Q: What are the target and the starting design?

A: The target is an HPr domain-containing protein from Propionispora: MTRRSVEIISKNSLHPRRAAVFARAAGHFKCEIAVINGDYRVDGKSILGLISLEPQQGARIIIETDGEDEVRAVETLAKILEGQQI

The binder is a nanobody, starting as: QVQLVESGGGLVQAGGSLRLSCAASGSTSGIYGMGWYRQAPGKQREVVATSRDDGRIYYADSVKGRFTISRDNDKNTVDLQMNNLKPEDTADYYCRAEVYIAGYRSRIYWGQGTQVTVSS

Folding the sequences together gives this model.
């Protein structure tokens, strides 16, 4: 299991279009993918889950990956989330 | 709501053993995973071991072969047997539970932690 923390600069980082991009990328990996905001954990392959997180500006989002491709998954998804900060 | 109470922390010499226990109470029927995390001074909280309802168990590389996680679903407890302890294992140890809410969402609960100090 691998964990990565990403700071949210923009509250729009997981609006529906960006959530769809993230979920589509996550769906290419075999590992389990969780996205955590505070006390709530969602399936990172679920667009509805990602939209429901509604992270505040400055929140630290955690990506947890667990499986054979977990390292590649966490690296790819962290970069996607970081690139969606604008 | 779920409440987690840890016990079993303390001071132990290197090479010694401790057993941590975590009991869950409240709305426990939705718990699908429990585990142990730790945080050393000046470091980020890291996973130590996890146990899921489907029988999957995870150990961090640093504790493999020395630590054993066990779970009693009837009592809603998770224990961590820590053998051959090293000074590097010194940390606050936290119990974590994951409770299912919906098909894409769950909630995380944390205990207040128990201190483990391993002296050389």
């Amino acid at each position: 299991m691998t964990r990565r923390s990403v700071e949210i600069i923009s509250k729009n980082s997981l609006h529906p279009r960006r959530a769809a991009v993230f979920a589509r990328a996550a769906g290419h990996f075999k590992c389990e993918i969780a996205v955590i905001n505070g006390d709530y954990r969602v399936d990172g392959k679920s667009i509805l889950g990602l939209i429901s997180l509604e992270p505040q500006q400055g929140a630290r989002i955690i990506i947890e990956t667990d499986g054979e491709d977990e390292v590649r998954a966490v690296e790819t998804l962290a970069k996607i989330l970081e690139g969606q900060q604008i | 709501q779920v409440q987690l109470v840890e016990s079993g922390g303390g001071l132990v010499q290197a090479g010694g053993s401790l057993r941590l226990s975590c009991a869950a109470s409240g709305s426990t029927s939705g718990i699908y995973g429990m585990g142990w995390y730790r945080q050393a001074p000046g470091k980020q909280r890291e996973v130590v071991a996890t146990s899921r309802d489907d029988g999957r168990i995870y150990y961090a590389d640093s504790v493999k072969g020395r630590f054993t996680i066990s779970r009693d679903n009837d009592k809603n407890t998770v224990d961590l047997q820590m053998n051959n302890l090293k000074p590097e294992d010194t940390a606050d140890y936290y119990c974590r539970a994951e409770v299912y809410i919906a098909g894409y969402r769950s909630r995380i609960y944390w205990g207040q932690g128990t201190q483990v100090t391993v002296s050389s």

Numbering runs sequentially along each chain, without an antibody scheme. Every structure and every verdict on binding here is computed rather than measured.

Q: How does the nanobody sit?

A: Its CDR3 runs along the target's Asp39 to Asp43, making backbone hydrogen bonds, and reaches a helix at Leu48 and Gly49. CDR2 arginines pair with the target's Glu32, while CDR1 touches Arg41. Each candidate is built on the incumbent, the best design so far.

Q: What do the binder mutations Y58S, Y104N and I108T do together? Tyr58 rests on the target's Met1, Tyr104 on Leu48 and Gly49, and Ile108 on Ile36, Asp39 and Arg41.

A: Predicted binding is much weaker, and no reliable pose emerges. Three greasy side chains become smaller and polar, probably sacrificing packing, but the blame cannot be divided.

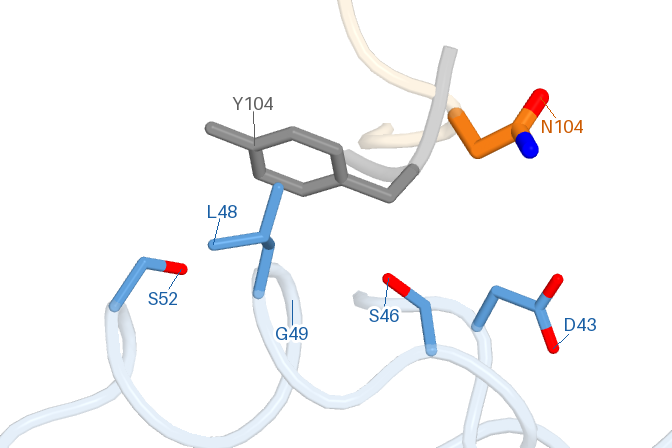
Y104N laid onto the earlier pose near Asp43, Leu48 and Gly49, with the old side chain gray, the new one orange and target residues blue. Dashes in these pictures mark polar contacts in a single prediction; the description keeps to bonds found in a majority of the models.

Q: And R52Y? In CDR2, Arg52 forms a salt bridge with the target's Glu32 and lies near the like-charged Arg41.

A: This gives far weaker predicted binding, with no trustworthy placement. Losing the charge pair, or fitting in a rigid ring, apparently costs more than any relief from repulsion.

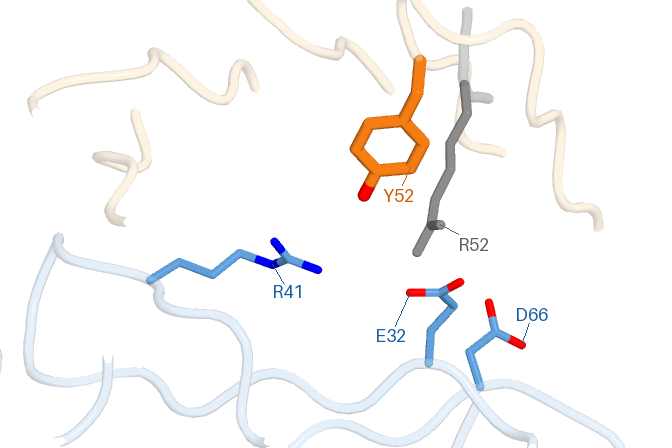
R52Y with the target's Glu32, Arg41 and Asp66.

Q: What about E98D with Y100R, in CDR3? Glu98 pairs with the target's Arg41 but sits near Glu64; Tyr100 has no lasting contact.

A: Predicted binding is stronger, making this the incumbent. Asp98 keeps the salt bridge without crowding Glu64, Arg100 stays clear of the target, and the binder's Tyr37 now meets the target's Arg3. Reduced repulsion may help, though neither mutation is isolated.

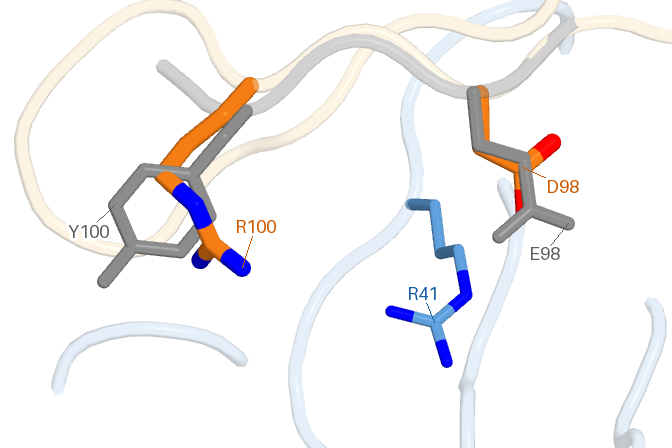
E98D and Y100R with the target's Arg41.

Q: How do S106R and R107Y fare? Ser106 bonds backbone to backbone with the target's Arg41; Arg107 lies against Tyr40 and pairs with Asp39.

A: The candidate is predicted to bind much more weakly and has no dependable pose. It removes a salt bridge and puts a long, positive side chain beside Arg41; either could disrupt the backbone pairing.

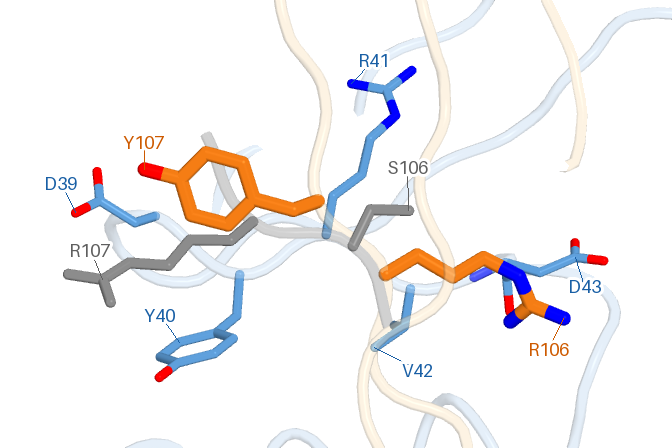
S106R and R107Y with the target's Asp39 through Asp43.

Q: What happens with I101R? CDR3's Ile101 leans on the target's Tyr40.

A: Predicted binding is about the same, so the incumbent stays. Arg101 makes no persistent contact, while the binder's Ser106 adds a hydrogen bond to Arg41's backbone. The isoleucine's packing seems dispensable.

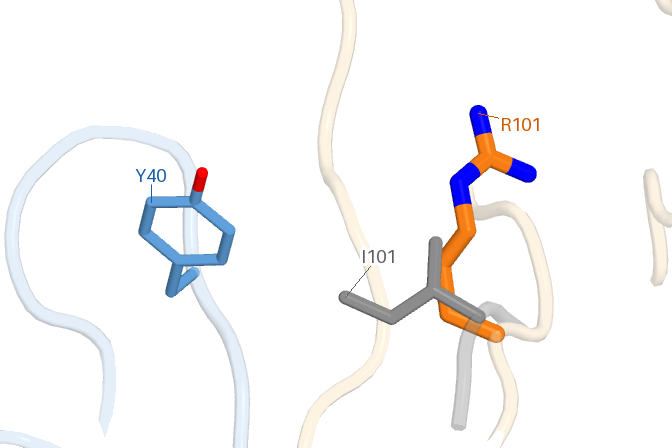
I101R with the target's Tyr40.

Q: And D98V, replacing the aspartate that pairs with the target's Arg41?

A: There is little change in predicted binding, and Asp98 is retained. Val98 only grazes Arg41, so the salt bridge appears optional. Avoiding repulsion from the target's Glu64, as both aspartate and valine do, may matter more.

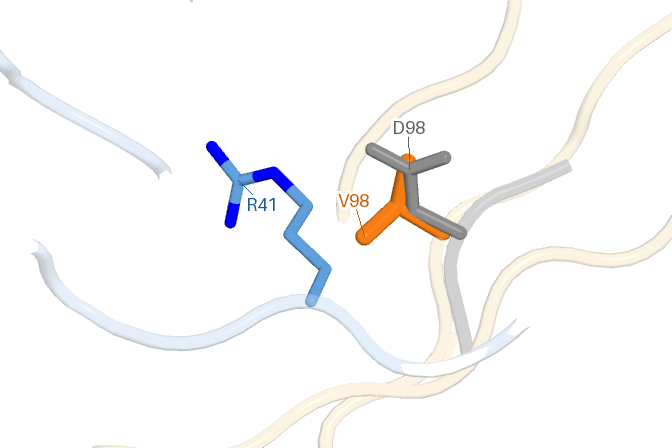
D98V with the target's Arg41.

Q: What of Y32D with S106W? CDR1's Tyr32 hydrogen-bonds to the target's Arg41, which Ser106 also holds through the backbone.

A: Binding is predicted to be far weaker, and the pose is uncertain. Tryptophan may be too bulky at 106, echoing arginine, but both came with a second mutation, and losing the ring at 32 could contribute.

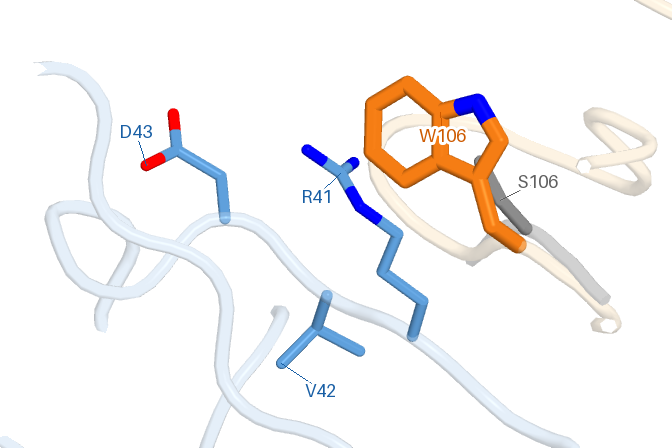
S106W laid onto the earlier pose beside the target's Arg41, Val42 and Asp43.

Q: How about R56H with Y104W? Arg56 pairs with the target's Glu32, and Tyr104 covers Leu48 and Gly49.

A: Predicted binding holds level, and neither mutation is kept. His56 merely brushes the target's Asp66. Trp104 covers the same helix patch, extends to Ser52 and bonds to Asp43's backbone. Both changes may be tolerated, or extra packing may offset the lost salt bridge.

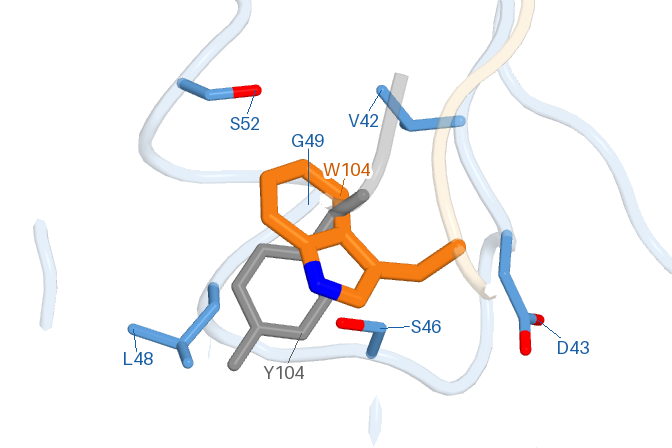
Y104W with the target's Asp43, Leu48, Gly49 and Ser52.

Q: What does R105M do? CDR3's Arg105 lies against the target's Tyr40 and Ser52.

A: With stronger predicted binding, it becomes the incumbent. Met105 settles against the target's Val42. A flexible, uncharged side chain probably suits this largely hydrophobic spot between strand and helix, where arginine has no salt bridge.

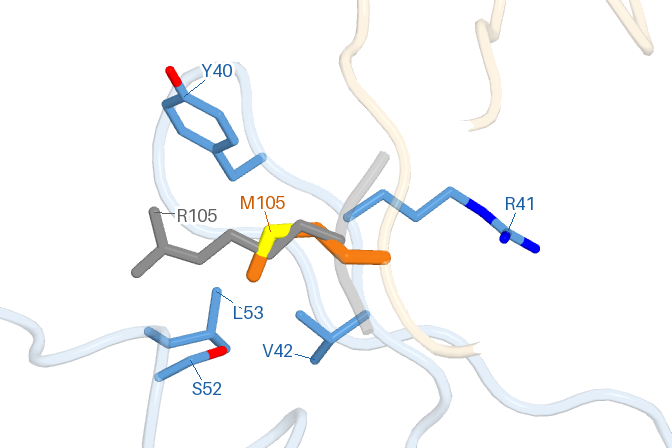
R105M with the target's Tyr40, Val42, Ser52 and Leu53.

Q: And Y58N, R96E and Y104L together? Tyr58 touches and hydrogen-bonds to the target's Met1. Arg96 pairs with Glu64, near Arg3 and Arg41. Tyr104 covers Leu48 and Gly49 and bonds to Asp43's backbone.

A: Predicted binding is weaker, so all three are dropped. Asn58 hydrogen-bonds to Asp66, Glu96 switches to Arg41, and Leu104 keeps the helix contact without the backbone bond. The binder's Met105 gains Tyr40 and Ser52, but Tyr32 loses its bond to Arg41 and Tyr37 leaves Arg3. The new contacts apparently fail to repay the old, with no single cause identifiable.

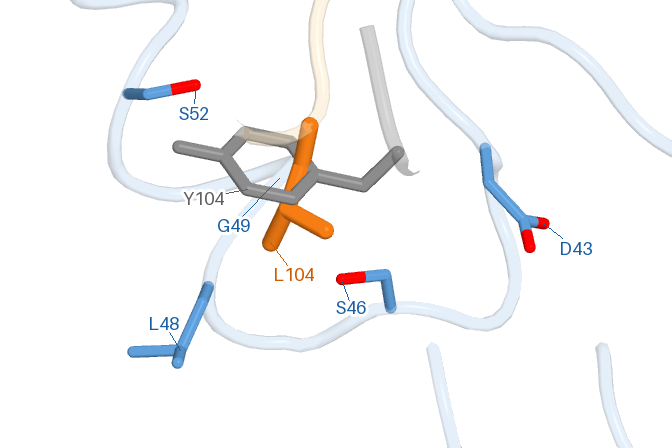
Y104L with the target's Asp43, Leu48 and Gly49.

Q: What about A102V? CDR3's Ala102 has no regular contact with the target.

A: It is predicted to bind more strongly and takes over as incumbent. Val102 has no regular contact either, so contacts do not explain the gain. A branched side chain might steady the loop.

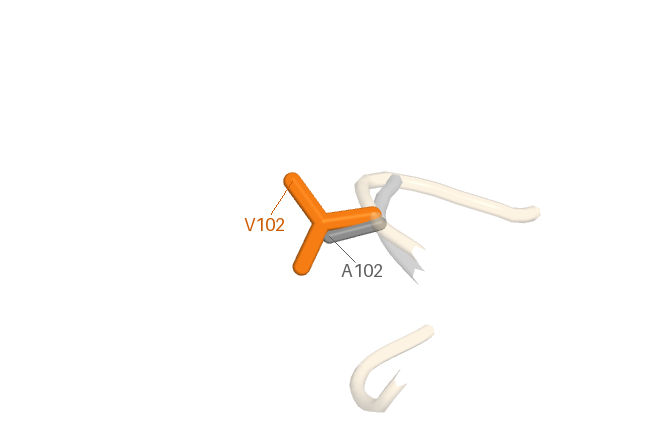
A102V, with no target residue close enough to draw.

Q: How do R56E and I108P fare? Arg56 pairs with the target's Glu32; Ile108 nestles among Ile36, Asp39 and Arg41, bonding to Asp39's backbone.

A: Predicted binding becomes much weaker, with no credible pose. Glutamate would face an acidic partner, and proline cannot donate a backbone hydrogen bond. Either could be responsible.

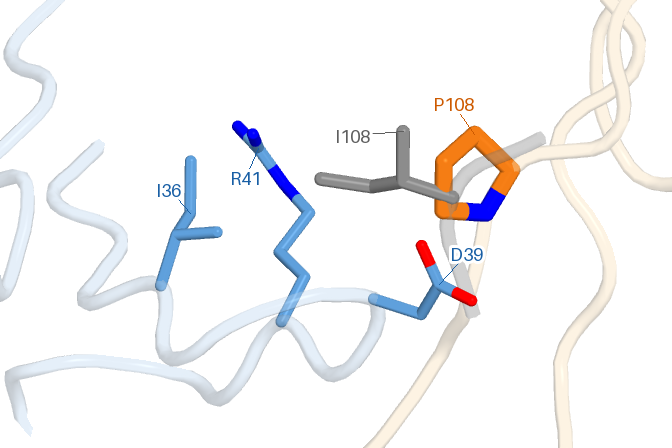
I108P with the target's Ile36, Asp39 and Arg41.

Q: And Y104R alone, replacing the ring that covers the target's Leu48 and Gly49 and whose backbone bonds to Asp43?

A: The result is far weaker predicted binding. Arg104 still reaches the helix but loses the backbone bond, although the binder's Met105 gains Ser52 and Ser106 leans on Arg41. A flexible, charged chain probably covers this nonpolar patch less well than a flat ring.

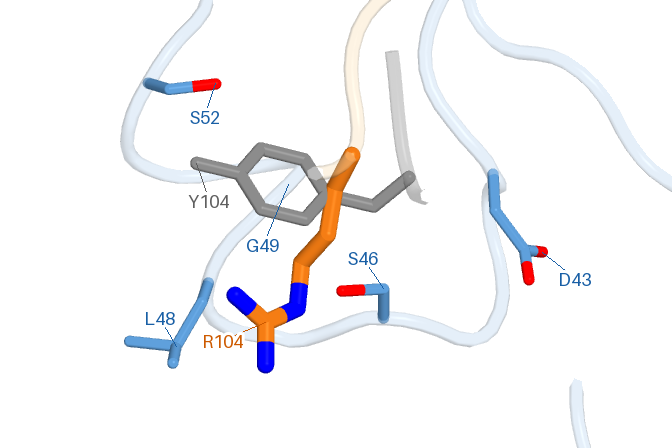
Y104R with the target's Asp43, Leu48 and Gly49.

Q: What happens with G30N? CDR1's Gly30 makes no consistent target contact.

A: Predicted binding is essentially unchanged, and the incumbent stands. Asn30 also stays off the target, which fits a position outside the interface.

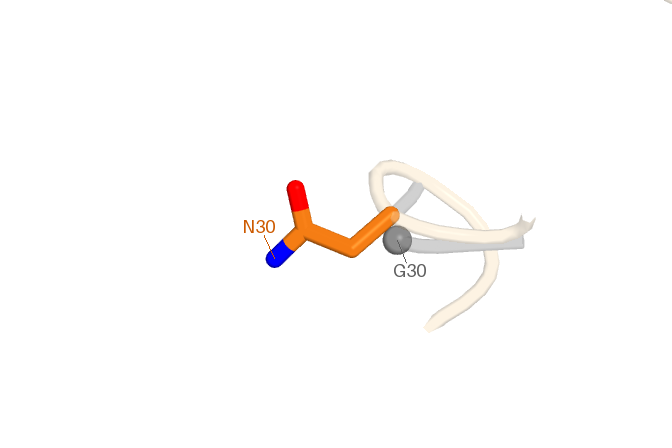
G30N, with no target residue near enough to show.

Q: What of Y32F, Y58R and G103S? Tyr32 hydrogen-bonds to the target's Arg41, Tyr58 touches and bonds to Met1, and Gly103 has no stable contact.

A: Stronger predicted binding makes this the incumbent. Arg58 forms a salt bridge with the target's Asp66, and the binder's Tyr37 picks up Met1. Phe32 only skims Arg41, and Ser103 remains out of contact. The new charge pair is a plausible reason, but the three mutations share the credit.

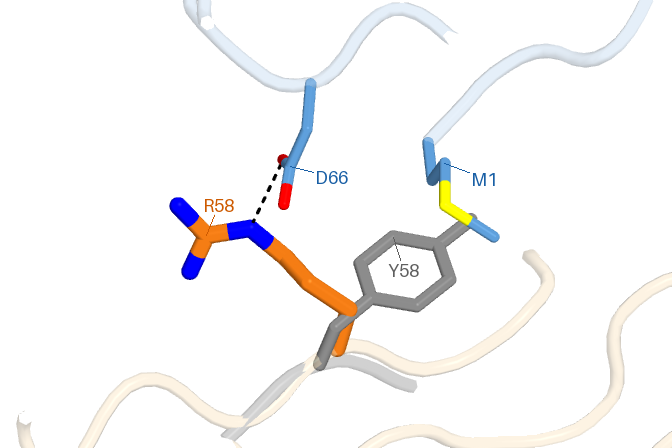
Y58R with the target's Met1 and Asp66.

Q: And D98E with Y104S? Asp98 pairs with the target's Arg41; Tyr104 covers Leu48 and Gly49 and bonds to Asp43's backbone.

A: Predicted binding is much weaker. Glu98 keeps the salt bridge but again approaches Glu64, and Ser104 makes only glancing contacts with the strand and helix. Lost ring packing and renewed repulsion may both contribute.

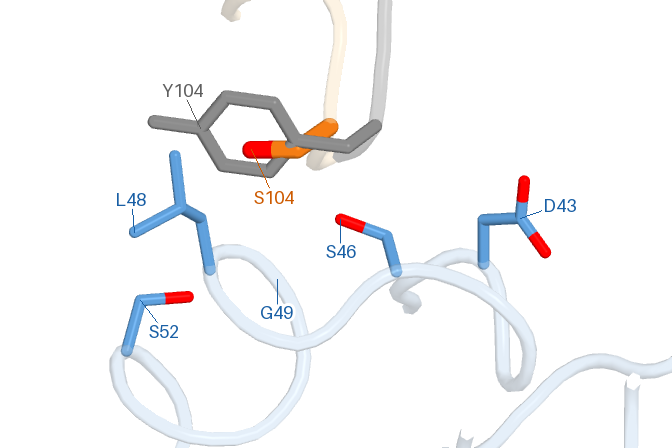
Y104S with the target's Asp43, Ser46, Leu48 and Gly49.

Q: Which design is best overall?

A: The incumbent carrying Y32F, Y58R, E98D, Y100R, A102V, G103S and R105M. Its predicted binding is far stronger than the starting design's, and its modelled interface is confident: QVQLVESGGGLVQAGGSLRLSCAASGSTSGIFGMGWYRQAPGKQREVVATSRDDGRIRYADSVKGRFTISRDNDKNTVDLQMNNLKPEDTADYYCRADVRIVSYMSRIYWGQGTQVTVSS

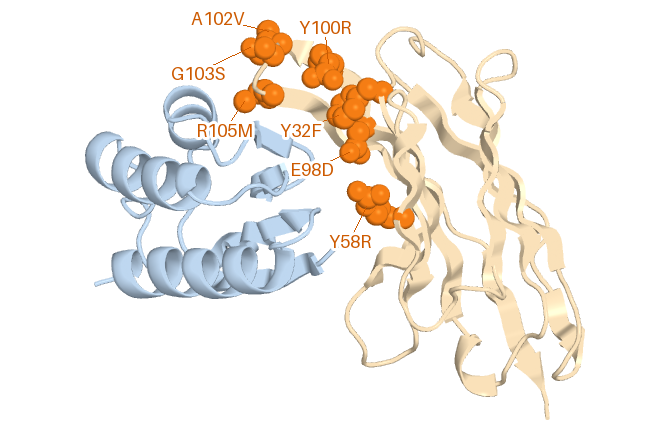
The final complex, target pale blue and binder pale orange, with side chains that differ from the start as orange spheres.

Q: What does this target want from a binder?

A: The predictions favor a CDR3 whose positions 104, 106 and 108 bond to the backbone of the target's Asp43, Arg41 and Asp39. They favor an aromatic ring at 104 over Leu48 and Gly49, methionine at 105 against Tyr40 and Val42, and, for unclear reasons, valine at 102. Small Ser106, Arg107 and hydrophobic Ile108 look worth keeping, though they change only in combinations.

In CDR2, arginines at 56 and 58 suit the acidic Glu32 and Asp66. Arg52 also appears important, although the final model no longer shows its salt bridge. The binder's Arg96 pairs with Glu64, aspartate or valine serves at 98, and framework Tyr37 and Val47 cover the target's N-terminus.

The predictions disfavor arginine at 104 and tyrosine at 52. Less certainly, they argue against small polar residues at 104, bulk at 106, proline or threonine at 108, and glutamate at 56, 96 or 98.